Nanobody variants against an Actinomycetota cupin domain-containing protein

Target sequence, possibly one domain of the protein: MKAVFRQDASPVVDDEGVELRLAEIGGGMSAAFVRLPAGADLRPALKGLPDDLCQCPHWGYLLAGRLEMHTAHGRQEYRAGQAVYWAPGHAPVALEDTEYVDFSPTEEFRPVLDHLTGSK

Starting nanobody (VHH) sequence: QVQLVETGGGLVQPGGSLRLSCTASGFTSDDFVSNWVRQAPGKGLEWLSSIMADGDFTLYADSVKGRFTISRDNAKNTLYLQMNSLQPDDTAVYFCAKTLLSPGLKSETYWGQGTQVTVSS

The predicted pose of the binder on its target:
């Protein structure tokens, strides 16, 4: 059994208000603590991944703000207080200053993380 | 190289209107989000509005929603901010900014020089 505070997760991205902190949480899963400033559009950052989208499934909870999740089938808005499932093939656009935590399979997220951090 | 130039600032009476323009040059990508930000005297930067790279929607801070309208003309590489119902608290230097989050989550932000807006009786 594991618990992790946001401040103890590894800060793998921290640039101009975009923050991603990551920790393995057990069971083959990683916890991601994400902050996106209003207007942050991650669609260009995901170009080069399959279908130019994140193919790693996420289970999470929005702590603050609003975002729109873009998929091949459309887009849907999510807001603070919601528990969410984001299926493979998604990209977020922050509609407000947004904060959430999500959980994803560590090995499925690895190629996405490498792409997002410039590791390949 | 890349350059953003704001125009259209000036002195206006309370209740008045101004339209700001921001002309972009030297940009090689259309993926930038375009923003208006202001800095009132003695205060930090305040984000006002954004228009997404592909133009599919616009965002506004609560403080300006309903009074300010962001728009753009891609043929002229120009971003606009229509400001209506101006009040003394809107007095600030207004900046346009363009931001891109590229692969590697590298943030590129370019700023204009700013244009002064003064709302005074």
């Amino acid at each position: 059994m594991k618990a992790v505070f946001r401040q103890d997760a590894s800060p793998v991205v921290d640039d101009e208000g975009v923050e991603l902190r990551l920790a393995e949480i057990g069971g083959g899963m990683s916890a991601a603590f994400v902050r996106l400033p209003a207007g942050a559009d991650l669609r260009p950052a995901l170009k080069g991944l399959p279908d130019d989208l994140c193919q790693c499934p996420h289970w999470g909870y929005l702590l603050a703000g609003r975002l729109e999740m873009h998929t091949a089938h459309g887009r849907q808005e999510y807001r603070a207080g919601q528990a969410v499932y984001w299926a493979p093939g998604h990209a977020p656009v922050a509609l407000e200053d947004t904060e959430y935590v999500d959980f994803s399979p560590t090995e499925e997220f690895r190629p996405v993380l490498d792409h997002l951090t410039g590791s390949k | 190289q890349v350059q953003l130039v704001e125009t259209g600032g000036g002195l206006v009476q309370p209740g008045g209107s101004l339209r700001l323009s921001c002309t972009a040059s030297g940009f090689t990508s259309d993926d930038f989000v375009s923003n208006w930000v202001r800095q009132a005297p003695g205060k930090g930067l305040e984000w006002l509005s954004s228009i997404m790279a592909d133009g599919d929607f616009t965002l506004y801070a609560d403080s300006v929603k309903g009074r300010f309208t962001i728009s753009r003309d891609n043929a002229k590489n120009t971003l606009y901010l229509q400001m209506n119902s101006l009040q003394p608290d809107d007095t600030a230097v207004y900046f346009c900014a363009k931001t891109l989050l590229s692969p590697g989550l590298k943030s590129e932000t370019y700023w204009g020089q700013g244009t002064q807006v003064t709302v005074s009786s």

The site on this cupin domain-containing protein included strand and loop residues from V12 to L20, a loop and helix from A38 to K47, and H115 to G118. It also took in the polar strand residues R66, E68, H70, R75 and E77, along with V93 to L95. Both chains are numbered sequentially, without an antibody scheme.

All structures and effects described here were computed, and none was measured. Each mutant was made from and compared with the parent, meaning the best design up to that point.

For S102->G + S107->I, the predicted change in binding was an increase, and this mutant became the parent. The starting nanobody could not be placed reliably on the target, so there were no earlier contacts to compare. In the mutant's CDR3, I107 lay against target D15, E16 and V18, while G102 only grazed target P44 and A45. Added nonpolar surface and a freer backbone may both have helped, but neither mutation was tested alone.

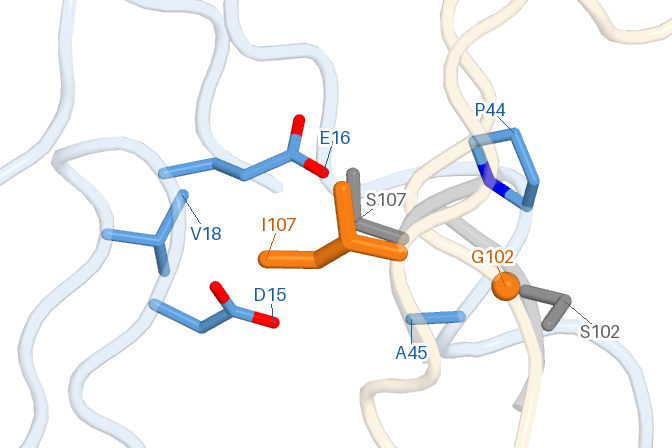
S102->G + S107->I near target D15, E16, V18, P44 and A45, with old side chains in gray, new in orange and target residues in blue. The close-ups each come from a single predicted structure, whose polar contacts are dashed; the text counts only contacts that most of the models share.

Following D56->Y in CDR2, predicted binding to the target was reduced, and the parent was kept. The aspartate had formed a salt bridge with target R75, whereas tyrosine only rested against it. In this parent, the ring apparently offered too little in exchange for the charge pair.

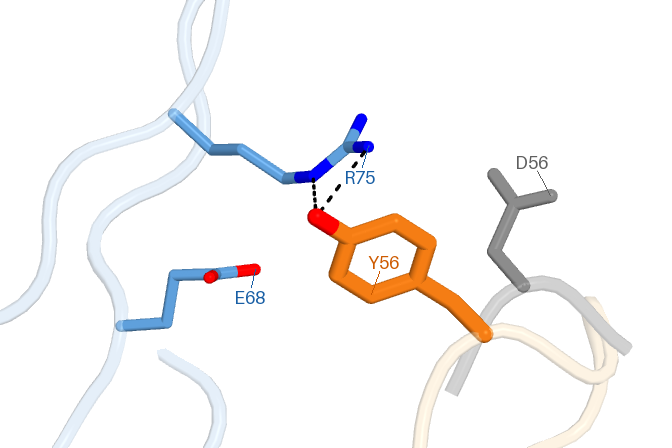
D56->Y beside target E68 and R75.

With L101->I present in CDR3, the binder's hold was predicted to tighten, and the mutation was carried forward. Both residues touched target L42 and made a backbone hydrogen bond with target A45, but isoleucine exchanged contact with target V18 for A40. Branching closer to the backbone may have fitted this nonpolar patch better.

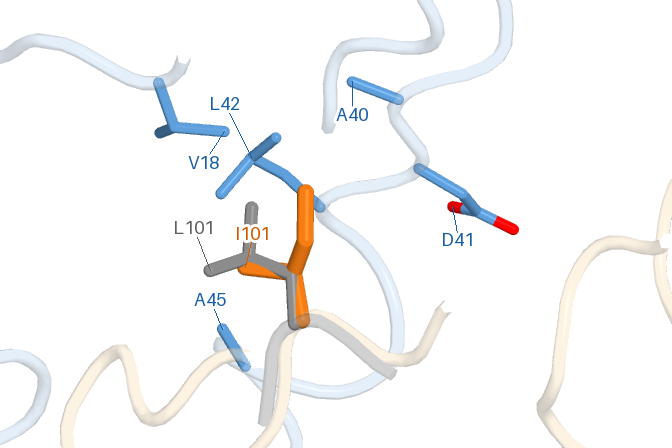
L101->I among target V18, A40, L42 and A45.

For L59->R in CDR2, the computed change in binding was a large decrease, so leucine stayed. Either side chain lay against target L95, and the contacts alone did not explain the drop. One possible cost was placing a charged group against a hydrophobic neighbor with no salt bridge to compensate.

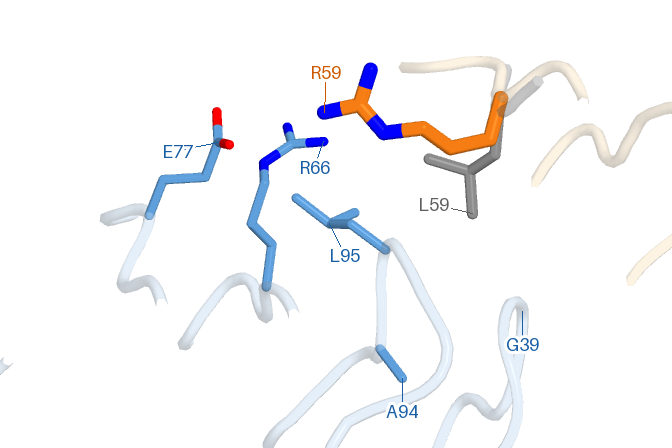
L59->R with target R66, E77 and L95.

Following D56->E + I107->Y, predicted binding was greatly reduced, and neither mutation was kept. Glutamate preserved the salt bridge with target R75. Tyrosine touched target E16 but lacked isoleucine's contacts with D15 and V18. Binder T109 also lost its hydrogen bond to target E16, and framework W47 lost contact with target A38. The bulky ring seemed the likelier cause, though this pair did not isolate it.

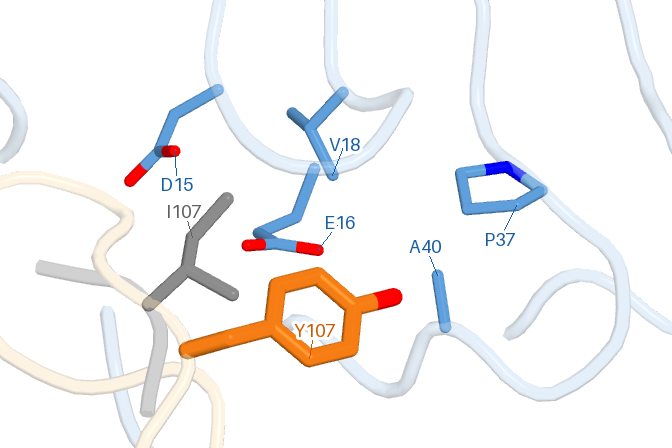
I107->Y near target D15, E16 and V18.

With G104->L + L105->S in CDR3, the binder's hold was predicted to loosen sharply, and the parent stood. Binder L105 had nestled against target V13 and L116, with a backbone hydrogen bond to the latter, while G104 skimmed target H115 to G118. The mutant had no reliable placement. Crowding at 104, loss of hydrophobic bulk at 105, or both could have been responsible.

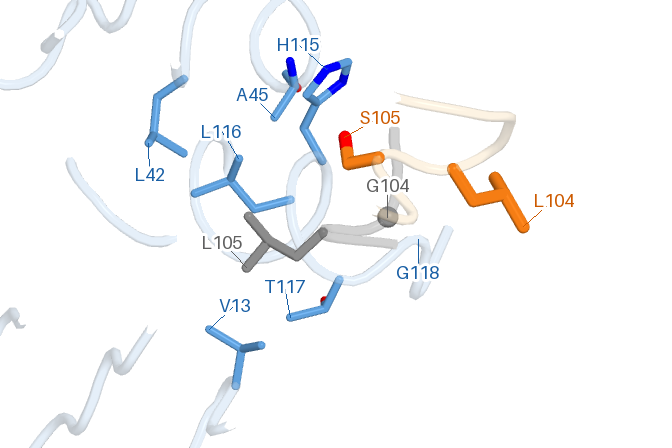
G104->L + L105->S laid onto the parent's pose, near target V13 and H115 to G118.

For L105->F, the prediction was essentially no change in binding, and leucine was retained. Phenylalanine kept the contacts with target V13 and L116, including the backbone hydrogen bond, and also reached target L20 and L42. The pocket seemed to accept a larger hydrophobic group without rewarding it.

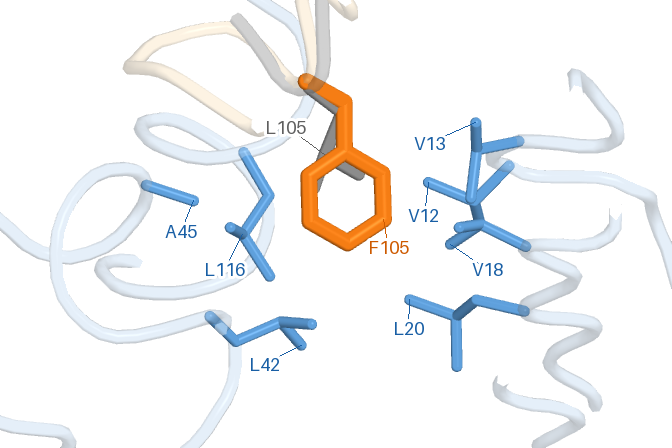
L105->F among target V13, L20, L42 and L116.

Following L59->H, modelled binding was reduced, and the mutant was set aside. Histidine still met target L95, but neighboring binder F57 lost contact with target V93. As with arginine, a more polar side chain may have been a poorer partner for the target's leucine.

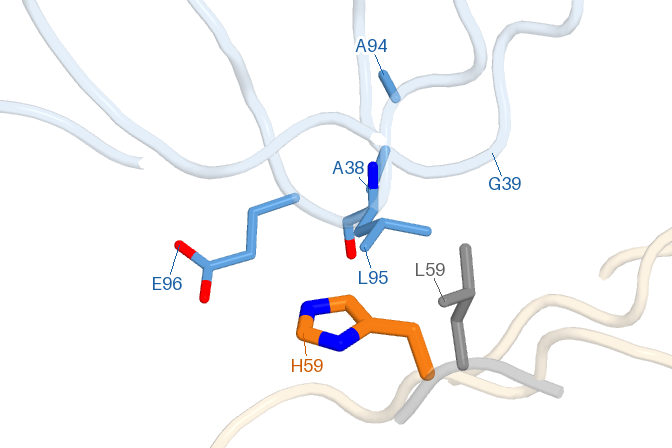
L59->H near target G39, A94 and L95.

With I107->A present, the binder's hold was expected to loosen, so isoleucine stayed. Alanine touched target E16 and made a hydrogen bond from its backbone to target D15, and binder L105 gained contact with target L42. These gains apparently did not offset the packing against target D15 and V18 that the shorter side chain gave up.

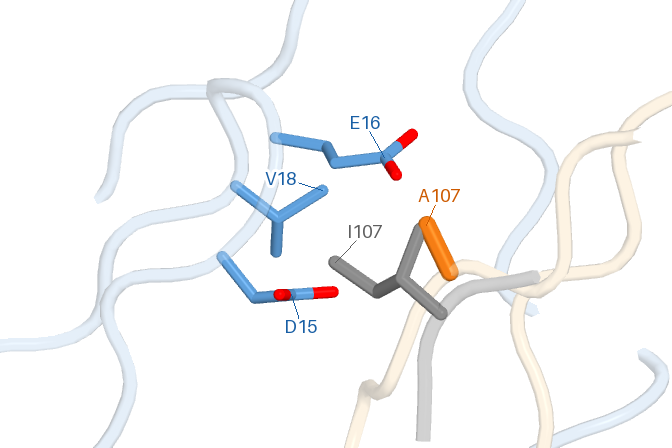
I107->A beside target D15, E16 and V18.

For M52->I + L59->W in CDR2, the predicted change in binding was a large decrease, and the parent was kept. Methionine had lain against target G39 and V93, whereas isoleucine only brushed target D41, R43 and H70. Tryptophan kept the contact with target L95, reached G39 and V93, and hydrogen bonded to the backbone of target A94, while binder F57 lost target V93. The large ring may have displaced its neighbors, but its effect could not be separated from the loss of methionine.

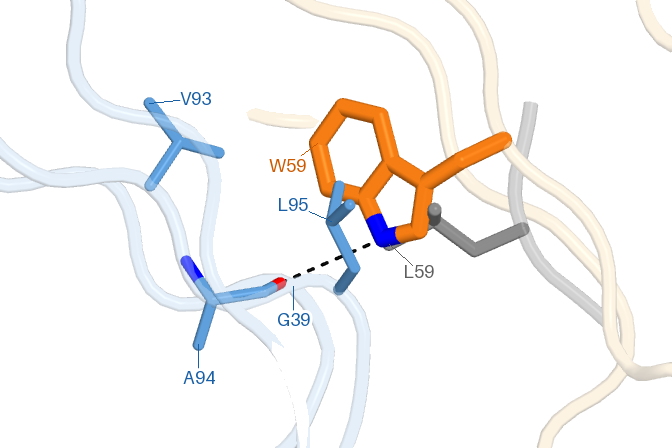
L59->W with target G39, V93, A94 and L95.

Following F57->H + L59->F in CDR2, predicted binding was reduced, and both mutations were dropped. Binder F57 had spanned target E68, H70, V93 and L95. Histidine kept E68 and L95 and added a hydrogen bond to E68, while binder F59 touched target G39 as well as L95. Binder W47 and T109 lost their links to target A38 and E16, respectively. The binder may have shifted, through either mutation or both.

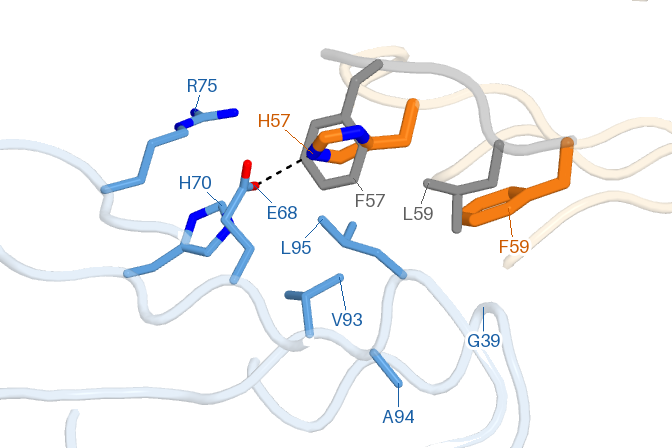
F57->H + L59->F near target G39, E68, H70, V93 and L95.

With F57->R present, the binder's hold was predicted to tighten, and this mutant became the parent. Arginine gave up the ring's contacts with target H70 and V93, stayed against E68 and L95, and formed salt bridges with target E68 and E77. Pairing with these acids probably outweighed both the nearby positive charges of target R66 and R75 and the lost contact between binder M52 and target V93.

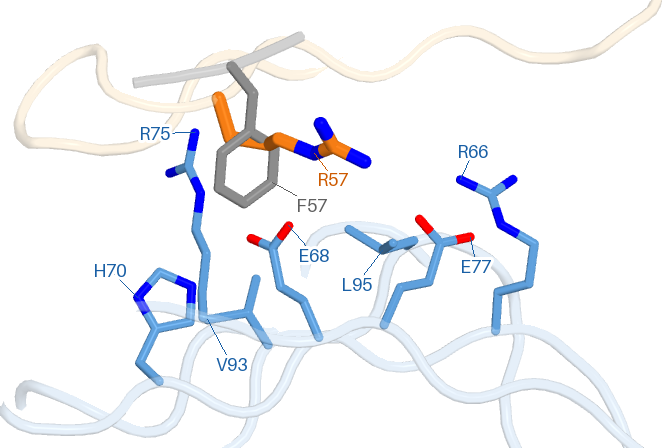
F57->R among target R66, E68, R75, E77 and L95.

For D56->E alone, the computed change in binding was negligible, and aspartate stayed. In this parent, aspartate formed salt bridges with target R43 and R75. Glutamate bridged only to R75 but also lay against it, perhaps an even trade. This pointed to I107->Y as the costly part of the earlier pair, although the parent had since changed.

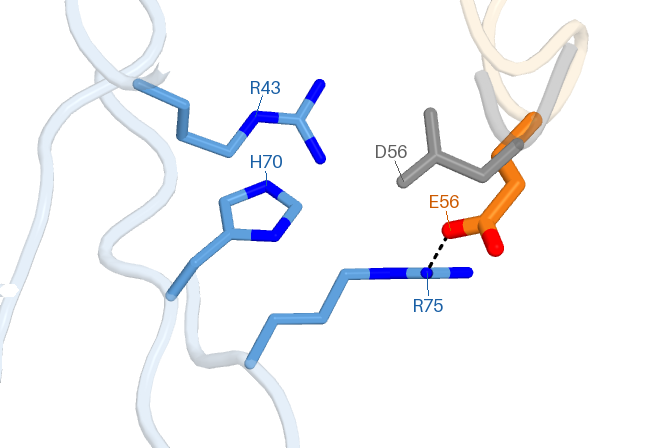
D56->E beside target R43, H70 and R75.

Following I107->N, predicted binding was greatly reduced, and the parent stood. Asparagine touched target E16 and hydrogen bonded to that residue's backbone, while its own backbone bonded to target D15. Isoleucine's packing against target D15 and V18 was gone. Elsewhere, binder L105 gained target L42 and binder R57 lost target L95. As with alanine, hydrogen bonding seemed a poor substitute for nonpolar contact here.

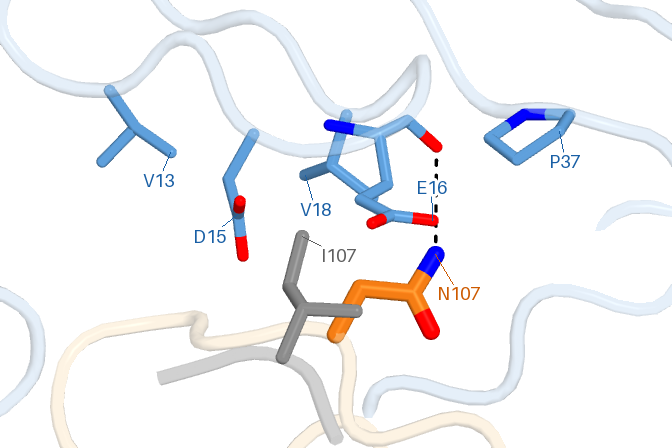
I107->N near target D15, E16 and V18.

With D56->Y present in the R57 parent, the binder's hold was predicted to tighten, and the mutation was carried forward. Tyrosine gave up the salt bridges with target R43 and R75, but lay against target E68, H70 and R75 and hydrogen bonded to E68 and H70. Binder M52 regained target V93, and binder R57 no longer sat close to target R75. The same mutation had fared worse before L101->I and F57->R were adopted. Replacing the adjacent F57 had plausibly freed room near target H70 for the tyrosine ring.

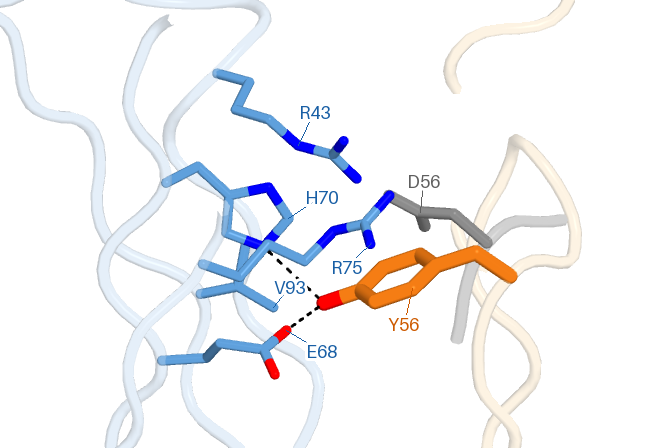
D56->Y among target R43, E68, H70 and R75.

For G102->V, the predicted change in binding was a large decrease, so glycine stayed. Both residues made only glancing contact with target A45. Binder P103 gained contacts with target A45 and H115, while binder M52 lost target D41 and V93. The local contacts explained little, but glycine may have allowed a loop shape that valine disfavored.

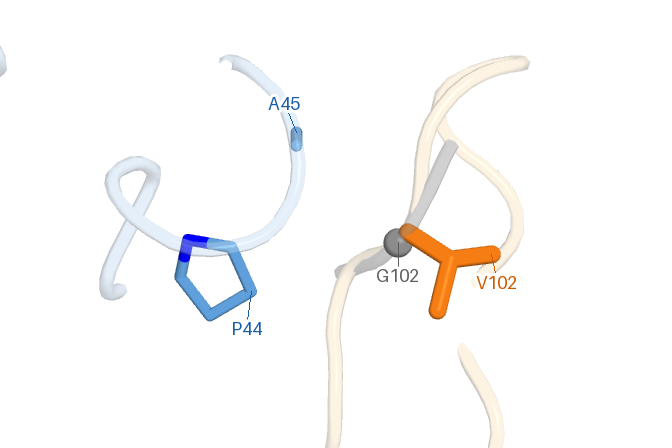
G102->V beside target P44 and A45.

The best design overall carried D56->Y + F57->R + L101->I + S102->G + S107->I. It ranked far above the start in predicted binding, and its interface was modelled with confidence.

Final sequence: QVQLVETGGGLVQPGGSLRLSCTASGFTSDDFVSNWVRQAPGKGLEWLSSIMADGYRTLYADSVKGRFTISRDNAKNTLYLQMNSLQPDDTAVYFCAKTLIGPGLKIETYWGQGTQVTVSS

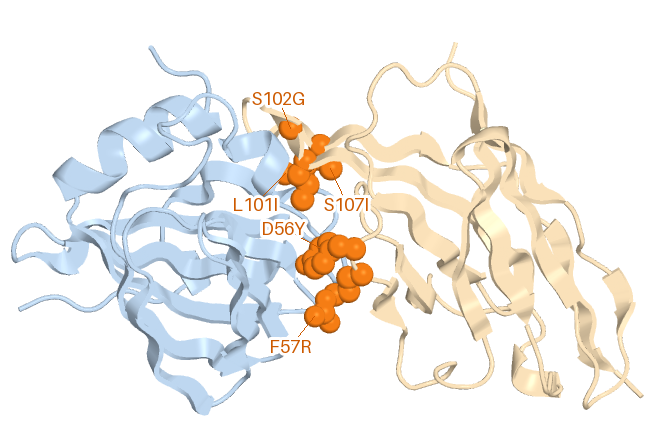
The whole final complex, with the target in pale blue, the binder in pale orange and side chains that differ from the start as orange spheres.

Against this target, the predictions favored a largely hydrophobic CDR3. That meant isoleucine at 101 against target A40 and L42, leucine or phenylalanine at 105 against target V13 and L116, and isoleucine at 107 reaching target V18. Glycine was preferred to valine at 102, and backbone hydrogen bonds tied binder I101 to target A45 and binder G104 and L105 to target L116.

In CDR2, they favored arginine at 57 facing target E68 and E77, with tyrosine beside it at 56, although aspartate did better than tyrosine in an earlier parent with F57. Binder M52 and L59 covered target V93 and L95. The final model also held salt bridges from binder D31 and D54 to target K47 and R43, respectively, whose contributions were not tested. The predictions argued against arginine or histidine at 59, alanine or asparagine at 107, and G104->L + L105->S. Phenylalanine or tryptophan at 59 and tyrosine at 107 also fared poorly, but were tried only alongside other mutations.